Student: The target is a head-to-tail stopper protein from Micrococcales, possibly just one domain of it, and the binder is a nanobody of 120 residues.

Target sequence: MSDELADFYVHTVTVETHQGTNGYGADVLEAPHILTPPDTGCFVERKRRLVRDKAGEQVVSETTVYTYRDAEPLFTVDSVVTIDGVASRVLTVAVSDSGGLELPDHIAVYLT

Starting nanobody: QVQLQESGGGLVQPGGSLRLSCAASGSIYSINTMGWYRQTPGNQRELVATIFSDGHINYADSLKGRFTISRENAENTVYLQMNSLKPEDTAIYYCKYAALLDMDNVLPYWGQGTQVTVSS

Structure prediction before any mutation:
């Protein structure tokens, strides 16, 4: 299946995957992973949306990152995503399959 | 519907230059890519260059430095400047316009192709 969305993955983000908290309550983040064209780009959309966080509460997302399905493990809740030097946190991730169309699977990463 | 009008191909000697152009008309979408692919007989189409509607550019690694893509957004026209042409650049060059309606709905459009031949 061709990746027709790949033409739109023109943006660069850096993600520091959240692995949990340590015994002192501090966030544990993995070393930065860069998603960048041409191999691993993403599409950044600046749009306010109501989404549900991990507790089921409605929260406002300011920015959405769309990228390859395979990148999902990088974007755990509370992971830090940096775009143009500005850091945000992952609120939730939605997986989209093609639903019978020949479009490739992707994820939508909703950020603070 | 989007219609693509390609021009600028032809025969050129090695070391020469050509400029391809492609104008998109019809139902133009604000979030789109335009670009060029090329194909030789018996091979898959390969990326040459694309340019996103906000100006982000992507080149095939092997062509970087010799080929330059640009676009005129007011005219929905993309240009490919091809310099220092070599016989291996001989191919049919296809313009592509791809519209992003949403992340589940991409509409690709292809031009008819224009022949570029690099030969002494």
């Amino acid at each position: 299946m061709s990746d027709e969305l790949a033409d739109f993955y023109v943006h660069t983000v850096t993600v520091e995957t959240h692995q949990g908290t340590n015994g002192y309550g501090a966030d544990v983040l993995e070393a930065p992973h860069i998603l960048t064209p041409p191999d691993t780009g993403c599409f950044v959309e600046r749009k306010r949306r109501l989404v549900r966080d991990k507790a089921g509460e409605q929260v406002v997302s300011e920015t959405t990152v769309y990228t390859y399905r395979d990148a999902e493990p990088l974007f755990t809740v509370d992971s830090v995503v940096t775009i143009d030097g500005v850091a945000s946190r992952v609120l939730t991730v939605a997986v989209s399959d093609s639903g019978g169309l020949e479009l490739p699977d992707h994820i939508a990463v909703y950020l603070t | 519907q989007v219609q693509l009008q390609e021009s600028g191909g032809g025969l050129v000697q090695p070391g020469g230059s050509l400029r391809l152009s492609c104008a998109a008309s019809g139902s133009i979408y604000s979030i789109n890519t335009m670009g060029w692919y090329r194909q030789t007989p018996g091979n898959q189409r390969e990326l040459v260059a694309t340019i996103f509607s906000d100006g982000h550019i992507n080149y095939a690694d092997s062509l970087k430095g010799r080929f330059t893509i640009s676009r005129e957004n007011a005219e929905n026209t993309v240009y490919l400047q091809m310099n220092s042409l070599k016989p291996e650049d001989t191919a049919i060059y296809y313009c592509k316009y791809a519209a992003l309606l949403d992340m589940d709905n991409v509409l690709p459009y292809w031009g008819q192709g224009t022949q570029v031949t690099v030969s002494s």

Where on the target does the nanobody sit?

Tutor: The site includes a helical stretch from Glu4 to Phe8, strand residues such as Val10, His11, Phe43, Tyr66 and Ser96, and a loop running through Pro37, Pro38 and Asp39. Numbering is sequential along each chain, with no antibody scheme. All the structures and rankings here are computed predictions, with no experiment behind them. Each variant is compared with the template, meaning the best design so far.

Student: What happens with Tyr29→Phe, in the nanobody's CDR1?

Tutor: It ranks about the same, so the template keeps Tyr29. Neither ring makes a lasting contact with the target, which may be why removing the hydroxyl matters so little.

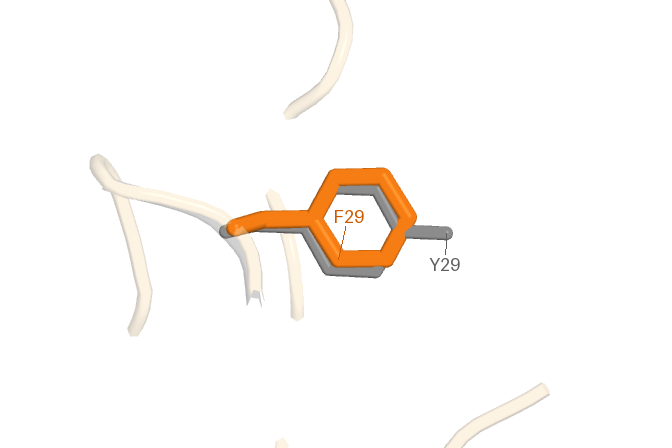
Tyr29→Phe, with the old side chain gray and the new one orange; target residues, blue in these close-ups, are too distant to appear here. The close-ups each come from a single predicted structure, whose polar contacts are dashed; the text follows the consensus of the predictions, so the two can differ.

Student: And Met103→Leu, in CDR3?

Tutor: That variant ranks worse, and Met103 stays. The methionine rests against the target's Leu5, Tyr66 and His106, whereas with leucine the prediction finds no reliable placement for the nanobody. Both are hydrophobic, so the likely difference is shape: methionine is long and flexible, while leucine is shorter and branched.

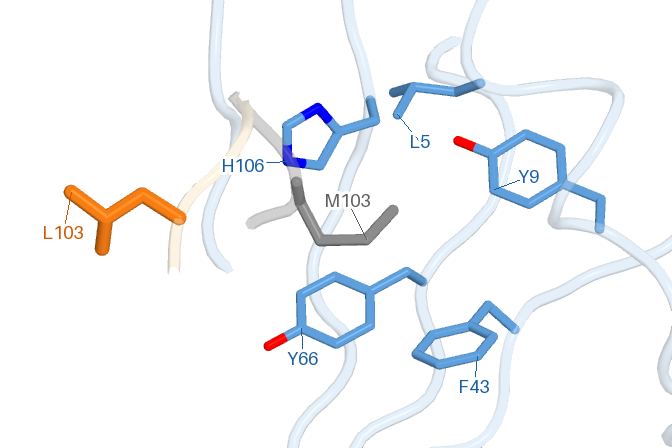
Met103→Leu, laid onto the template's pose, with the target's Leu5, Tyr9, Phe43, Tyr66 and His106.

Student: How does Asn58→Gln fare in CDR2?

Tutor: It comes out about level and is not kept. Asparagine only grazes the target's Pro38, and the longer glutamine brushes Tyr9, Val10 and Pro37 without taking hold. Elsewhere, the binder's Asp104 loses its hydrogen bond to the target's Ser96, with no evident cost in the ranking.

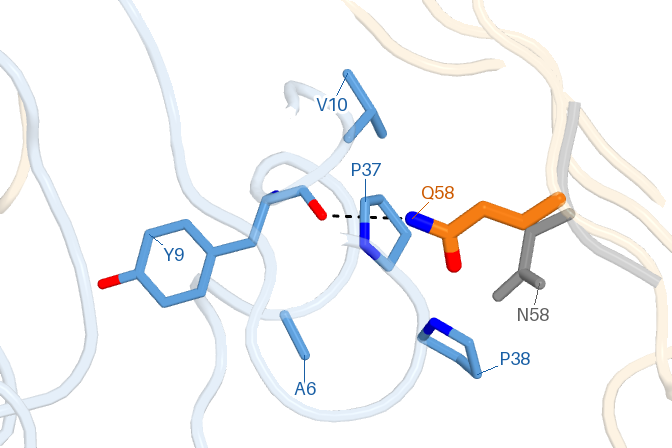
Asn58→Gln beside the target's Ala6, Tyr9, Val10, Pro37 and Pro38.

Student: What about Val106→Phe, in CDR3?

Tutor: It falls behind in the prediction, so valine remains. Val106 fits against Glu4, Leu5 and Phe8 of the target's helix, and the phenylalanine variant has no dependable docked arrangement. A large ring may need more room than that face of the helix offers.

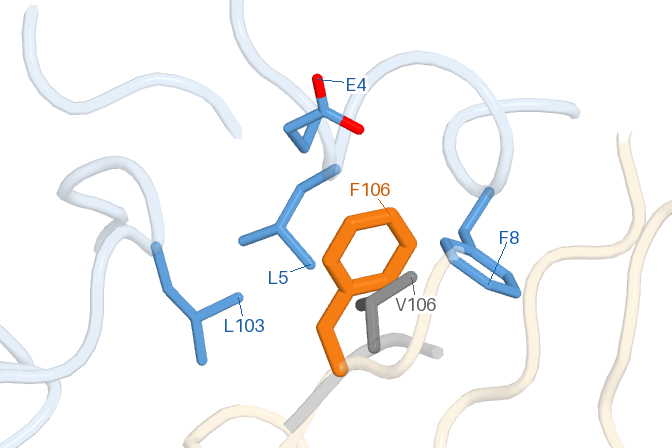
Val106→Phe with the target's Glu4, Leu5, Phe8 and Leu103.

Student: What does Phe52→Glu do in CDR2?

Tutor: The variant ranks worse and is dropped. The binder's Phe52 lies on a nonpolar patch formed by the target's Phe8, Val10 and Phe43, and with glutamate the modelled complex becomes uncertain. Burying a carboxylate there would probably strip away its water without supplying a polar partner.

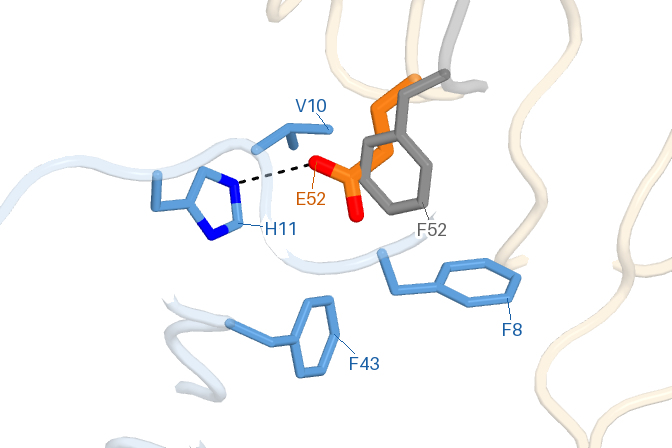
Phe52→Glu with the target's Phe8, Val10, His11 and Phe43.

Student: And Leu100→Phe, in CDR3?

Tutor: This comes out behind, and the template keeps its leucine. Leu100 contacts the target's Phe8 and Phe43, but the variant cannot be placed with confidence. Aromatic neighbors usually suit a phenylalanine, so the trouble may be fitting the ring among this template's other side chains.

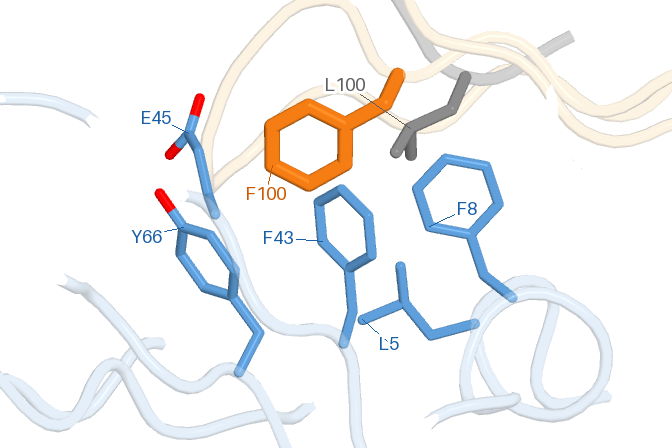
Leu100→Phe with the target's Leu5, Phe8, Phe43, Glu45 and Tyr66.

Student: How about Ile31→Thr, in CDR1?

Tutor: The ranking is essentially unchanged, and Ile31 stays. Isoleucine leans on the target's Phe43, while the smaller, more polar threonine only skims Phe8 and Phe43. The binder's Val106 also loses touch with the target's Leu5. Neither contact seems decisive in this template.

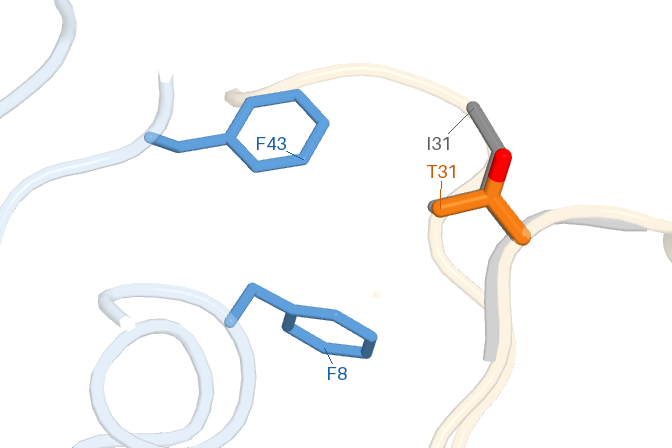
Ile31→Thr beside the target's Phe8 and Phe43.

Student: What comes of Val106→Tyr?

Tutor: It ranks worse, so valine is retained. In place of valine's fit against the target's Glu4, Leu5 and Phe8, there is again no trustworthy pose. The ring fares poorly with or without a hydroxyl, which points to bulk as the problem.

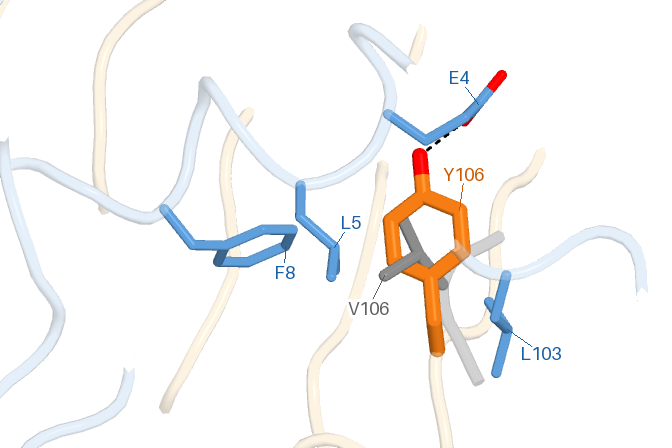
Val106→Tyr with the target's Glu4, Leu5, Phe8 and Leu103.

Student: And Asp54→Ser, in CDR2?

Tutor: Serine comes out behind and is not adopted. Asp54 forms a hydrogen bond with the target's His11, and the variant settles into no convincing complex. Serine can hydrogen-bond too, but it is shorter and uncharged, so it may be a poor substitute as the histidine's partner.

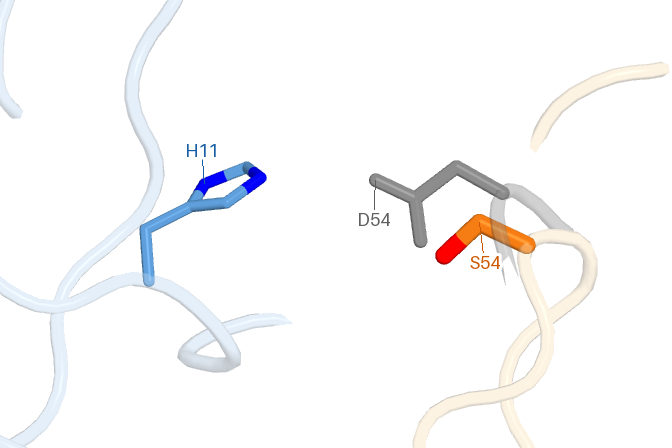
Asp54→Ser beside the target's His11.

Student: What happens with Phe52→Leu?

Tutor: It ranks better and becomes the template. Leucine covers the same target residues as phenylalanine, namely Phe8, Val10 and Phe43, while the binder's Val106 loses its contact with the target's Leu5. Those contacts alone don't explain the gain. Possibly the smaller side chain sits more comfortably while, unlike glutamate, keeping the patch nonpolar.

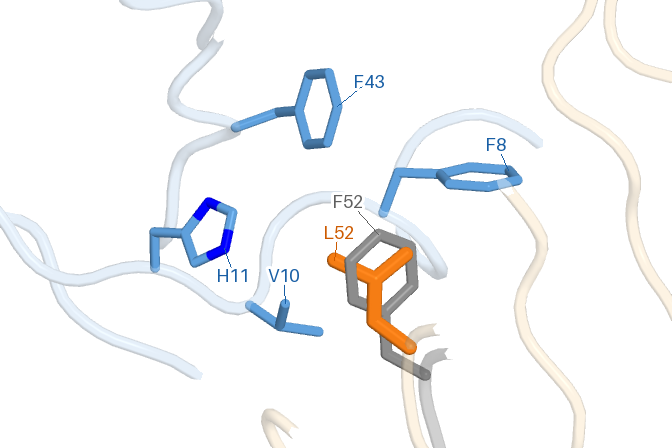
Phe52→Leu with the target's Phe8, Val10, His11 and Phe43.

Student: And Leu52→Ile?

Tutor: Isoleucine ranks worse, so Leu52 stays. It still meets the target's Phe8, Val10 and Phe43, and the contacts give no reason for the drop. The two residues are isomers, but isoleucine branches closer to the backbone, which may make the fit more awkward.

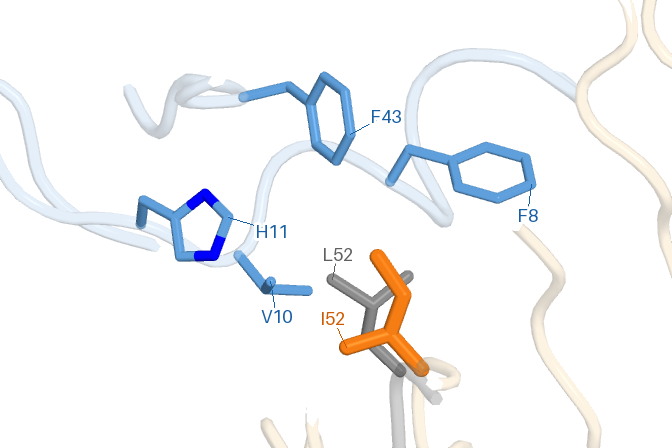
Leu52→Ile with the target's Phe8, Val10, His11 and Phe43.

Student: What does Leu100→Phe do in the current template?

Tutor: It comes out far ahead in the prediction and is carried forward. Where leucine reaches the target's Phe8 and Phe43, the ring also reaches Leu5, Glu45 and Tyr66. The binder's Met103 picks up the target's Ser96, Ile107 and Ala108, although the binder's Thr33 loses contact with Asp7.

The same substitution ranks worse alongside Phe52, and position 52 is the only difference between the two backgrounds. Binder positions 52 and 100 both touch the target's Phe8 and Phe43, so a plausible reading is that two rings crowd that surface, while leucine at 52 leaves room for one at 100.

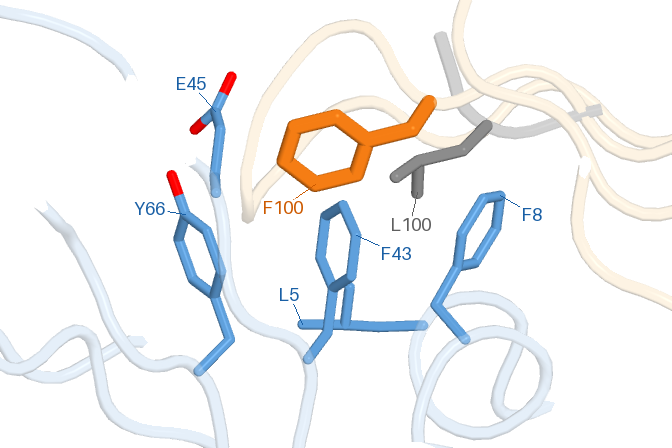
Leu100→Phe with the target's Leu5, Phe8, Phe43, Glu45 and Tyr66.

Student: How does His56→Trp fare in CDR2?

Tutor: The variant ranks worse, and histidine is kept. Both side chains lie against the target's Val10 and His11, and tryptophan even adds a hydrogen bond to the Val10 backbone. The contacts therefore leave the result unexplained, and they show that an extra hydrogen bond does not guarantee a better ranking.

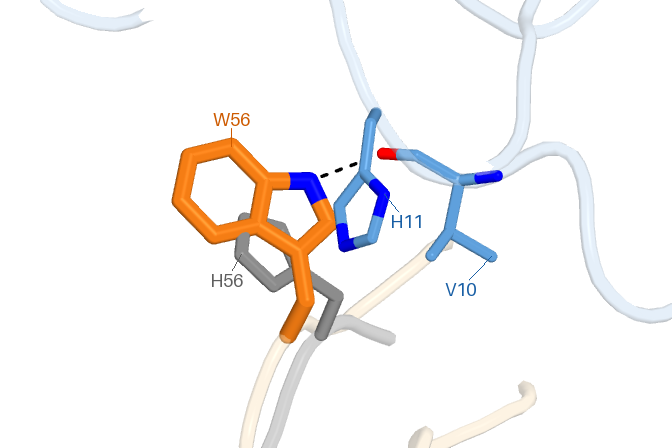
His56→Trp beside the target's Val10 and His11.

Student: What about Lys96→Glu, in CDR3?

Tutor: It comes out far behind, so Lys96 stays. The lysine forms salt bridges with the target's Glu4 and Asp7, and the glutamate variant has no credible placement. Reversing the charge presumably turns attraction to this acidic side of the helix into repulsion.

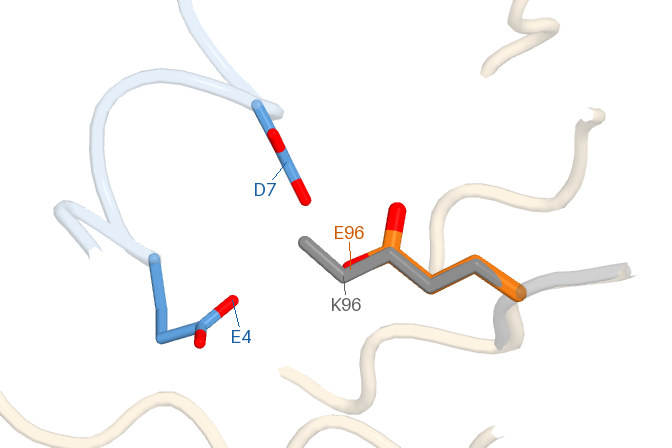
Lys96→Glu, laid onto the template's pose, with the target's Glu4 and Asp7.

Student: And Asn58→Lys?

Tutor: This ranks better, and Lys58 joins the template. Asparagine here only brushes the target's Val10, whereas lysine hydrogen-bonds to the backbone of Ala6 and lies along Pro37 and Pro38. Its long hydrocarbon stem suits the proline rings, and its amino group can reach a backbone carbonyl, a combination that asparagine and glutamine apparently lack. The binder's Thr33 also regains contact with the target's Asp7. The variant comes out ahead even though the binder's Asp61 now sits near the target's Asp39, another negative charge.

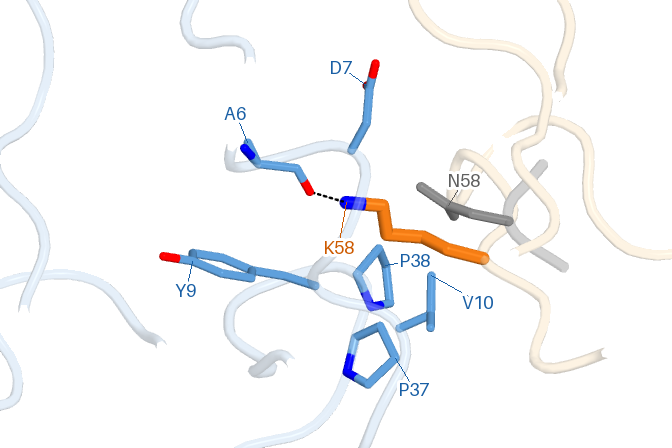
Asn58→Lys with the target's Ala6, Asp7, Tyr9, Val10, Pro37 and Pro38.

Student: What is the effect of Phe100→Pro?

Tutor: Proline ranks far worse and is discarded. Phenylalanine spans the target's Leu5, Phe8, Phe43 and Tyr66, but proline keeps only Phe8. The binder's Met103 also comes away from the target's Ser96, Ile107 and Ala108. The small side chain probably leaves much of the hydrophobic surface uncovered, and its constrained backbone may reshape CDR3 as well.

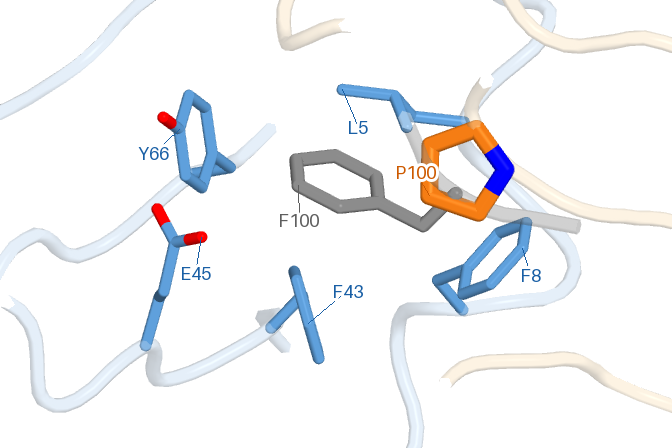
Phe100→Pro with the target's Leu5, Phe8, Phe43, Glu45 and Tyr66.

Student: How about Ile57→Leu, in CDR2?

Tutor: It ranks about even with the template, which keeps Ile57. Either side chain makes only glancing contact with the target's Val10. The neighboring Lys58 gains a hydrogen bond to the target's Tyr9 backbone and a contact with Val10 while giving up Pro38, a rearrangement with no clear net benefit.

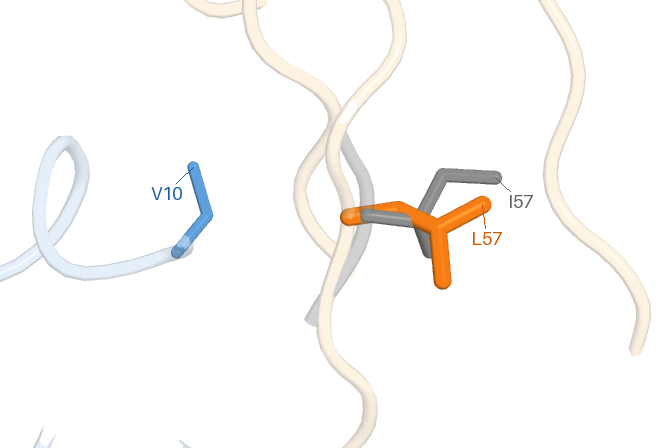
Ile57→Leu beside the target's Val10.

Student: And Thr33→Asn, in CDR1?

Tutor: That variant falls far behind in the prediction, so Thr33 remains. Threonine nestles against the target's Asp7 and Phe8. Asparagine keeps Phe8 and hydrogen-bonds to the Asp7 backbone, and the binder's Met103 gains the target's Ala94. However, the binder's Lys58 loses both its bond to Ala6 and its contacts with Pro37 and Pro38. Accommodating the amide may shift the interface enough to cost more than the new bond provides.

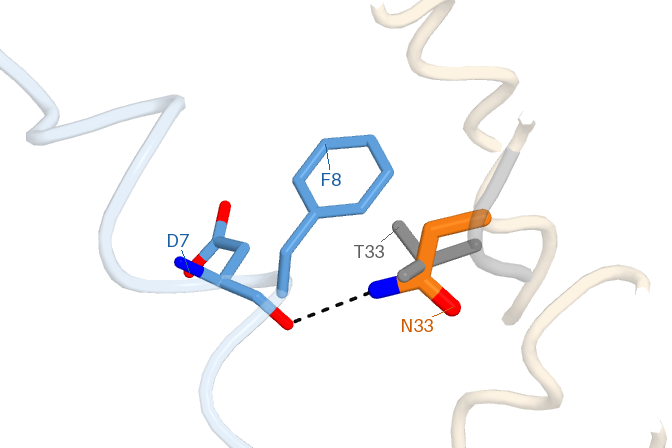
Thr33→Asn beside the target's Asp7 and Phe8.

Student: Which design is best overall?

Tutor: The one carrying Phe52→Leu, Leu100→Phe and Asn58→Lys. It ranks far better than the starting nanobody, and its interface is predicted with confidence, though whether it really binds is unknown.

Final sequence: QVQLQESGGGLVQPGGSLRLSCAASGSIYSINTMGWYRQTPGNQRELVATILSDGHIKYADSLKGRFTISRENAENTVYLQMNSLKPEDTAIYYCKYAAFLDMDNVLPYWGQGTQVTVSS

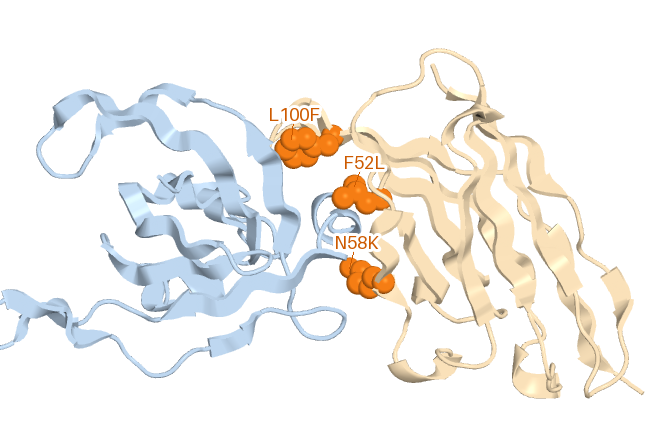
The whole final complex, with the target pale blue, the binder pale orange and the side chains that differ from the start as orange spheres.

Student: So what does this target want from a binder?

Tutor: The predictions favor a well-fitted hydrophobic core over the target's Phe8 and Phe43. On the binder, that means leucine at 52 paired with phenylalanine at 100, supported by a flexible methionine at 103 and a compact valine at 106. Around that core, they favor Lys96 facing the target's Glu4 and Asp7, Asp54 partnering His11, and Lys58 reaching the Ala6 backbone and the proline loop. Threonine at 33 and histidine at 56 are preferred to the replacements tried, while binder positions 29, 31 and 57 tolerate their modest changes.

The predictions disfavor negative charge at binder positions 52 and 96, aromatic bulk at 106, proline at 100, and phenylalanine at both 52 and 100 together. They also argue against swapping in a similar-looking residue, or adding a hydrogen bond, without checking what happens to the rest of the interface.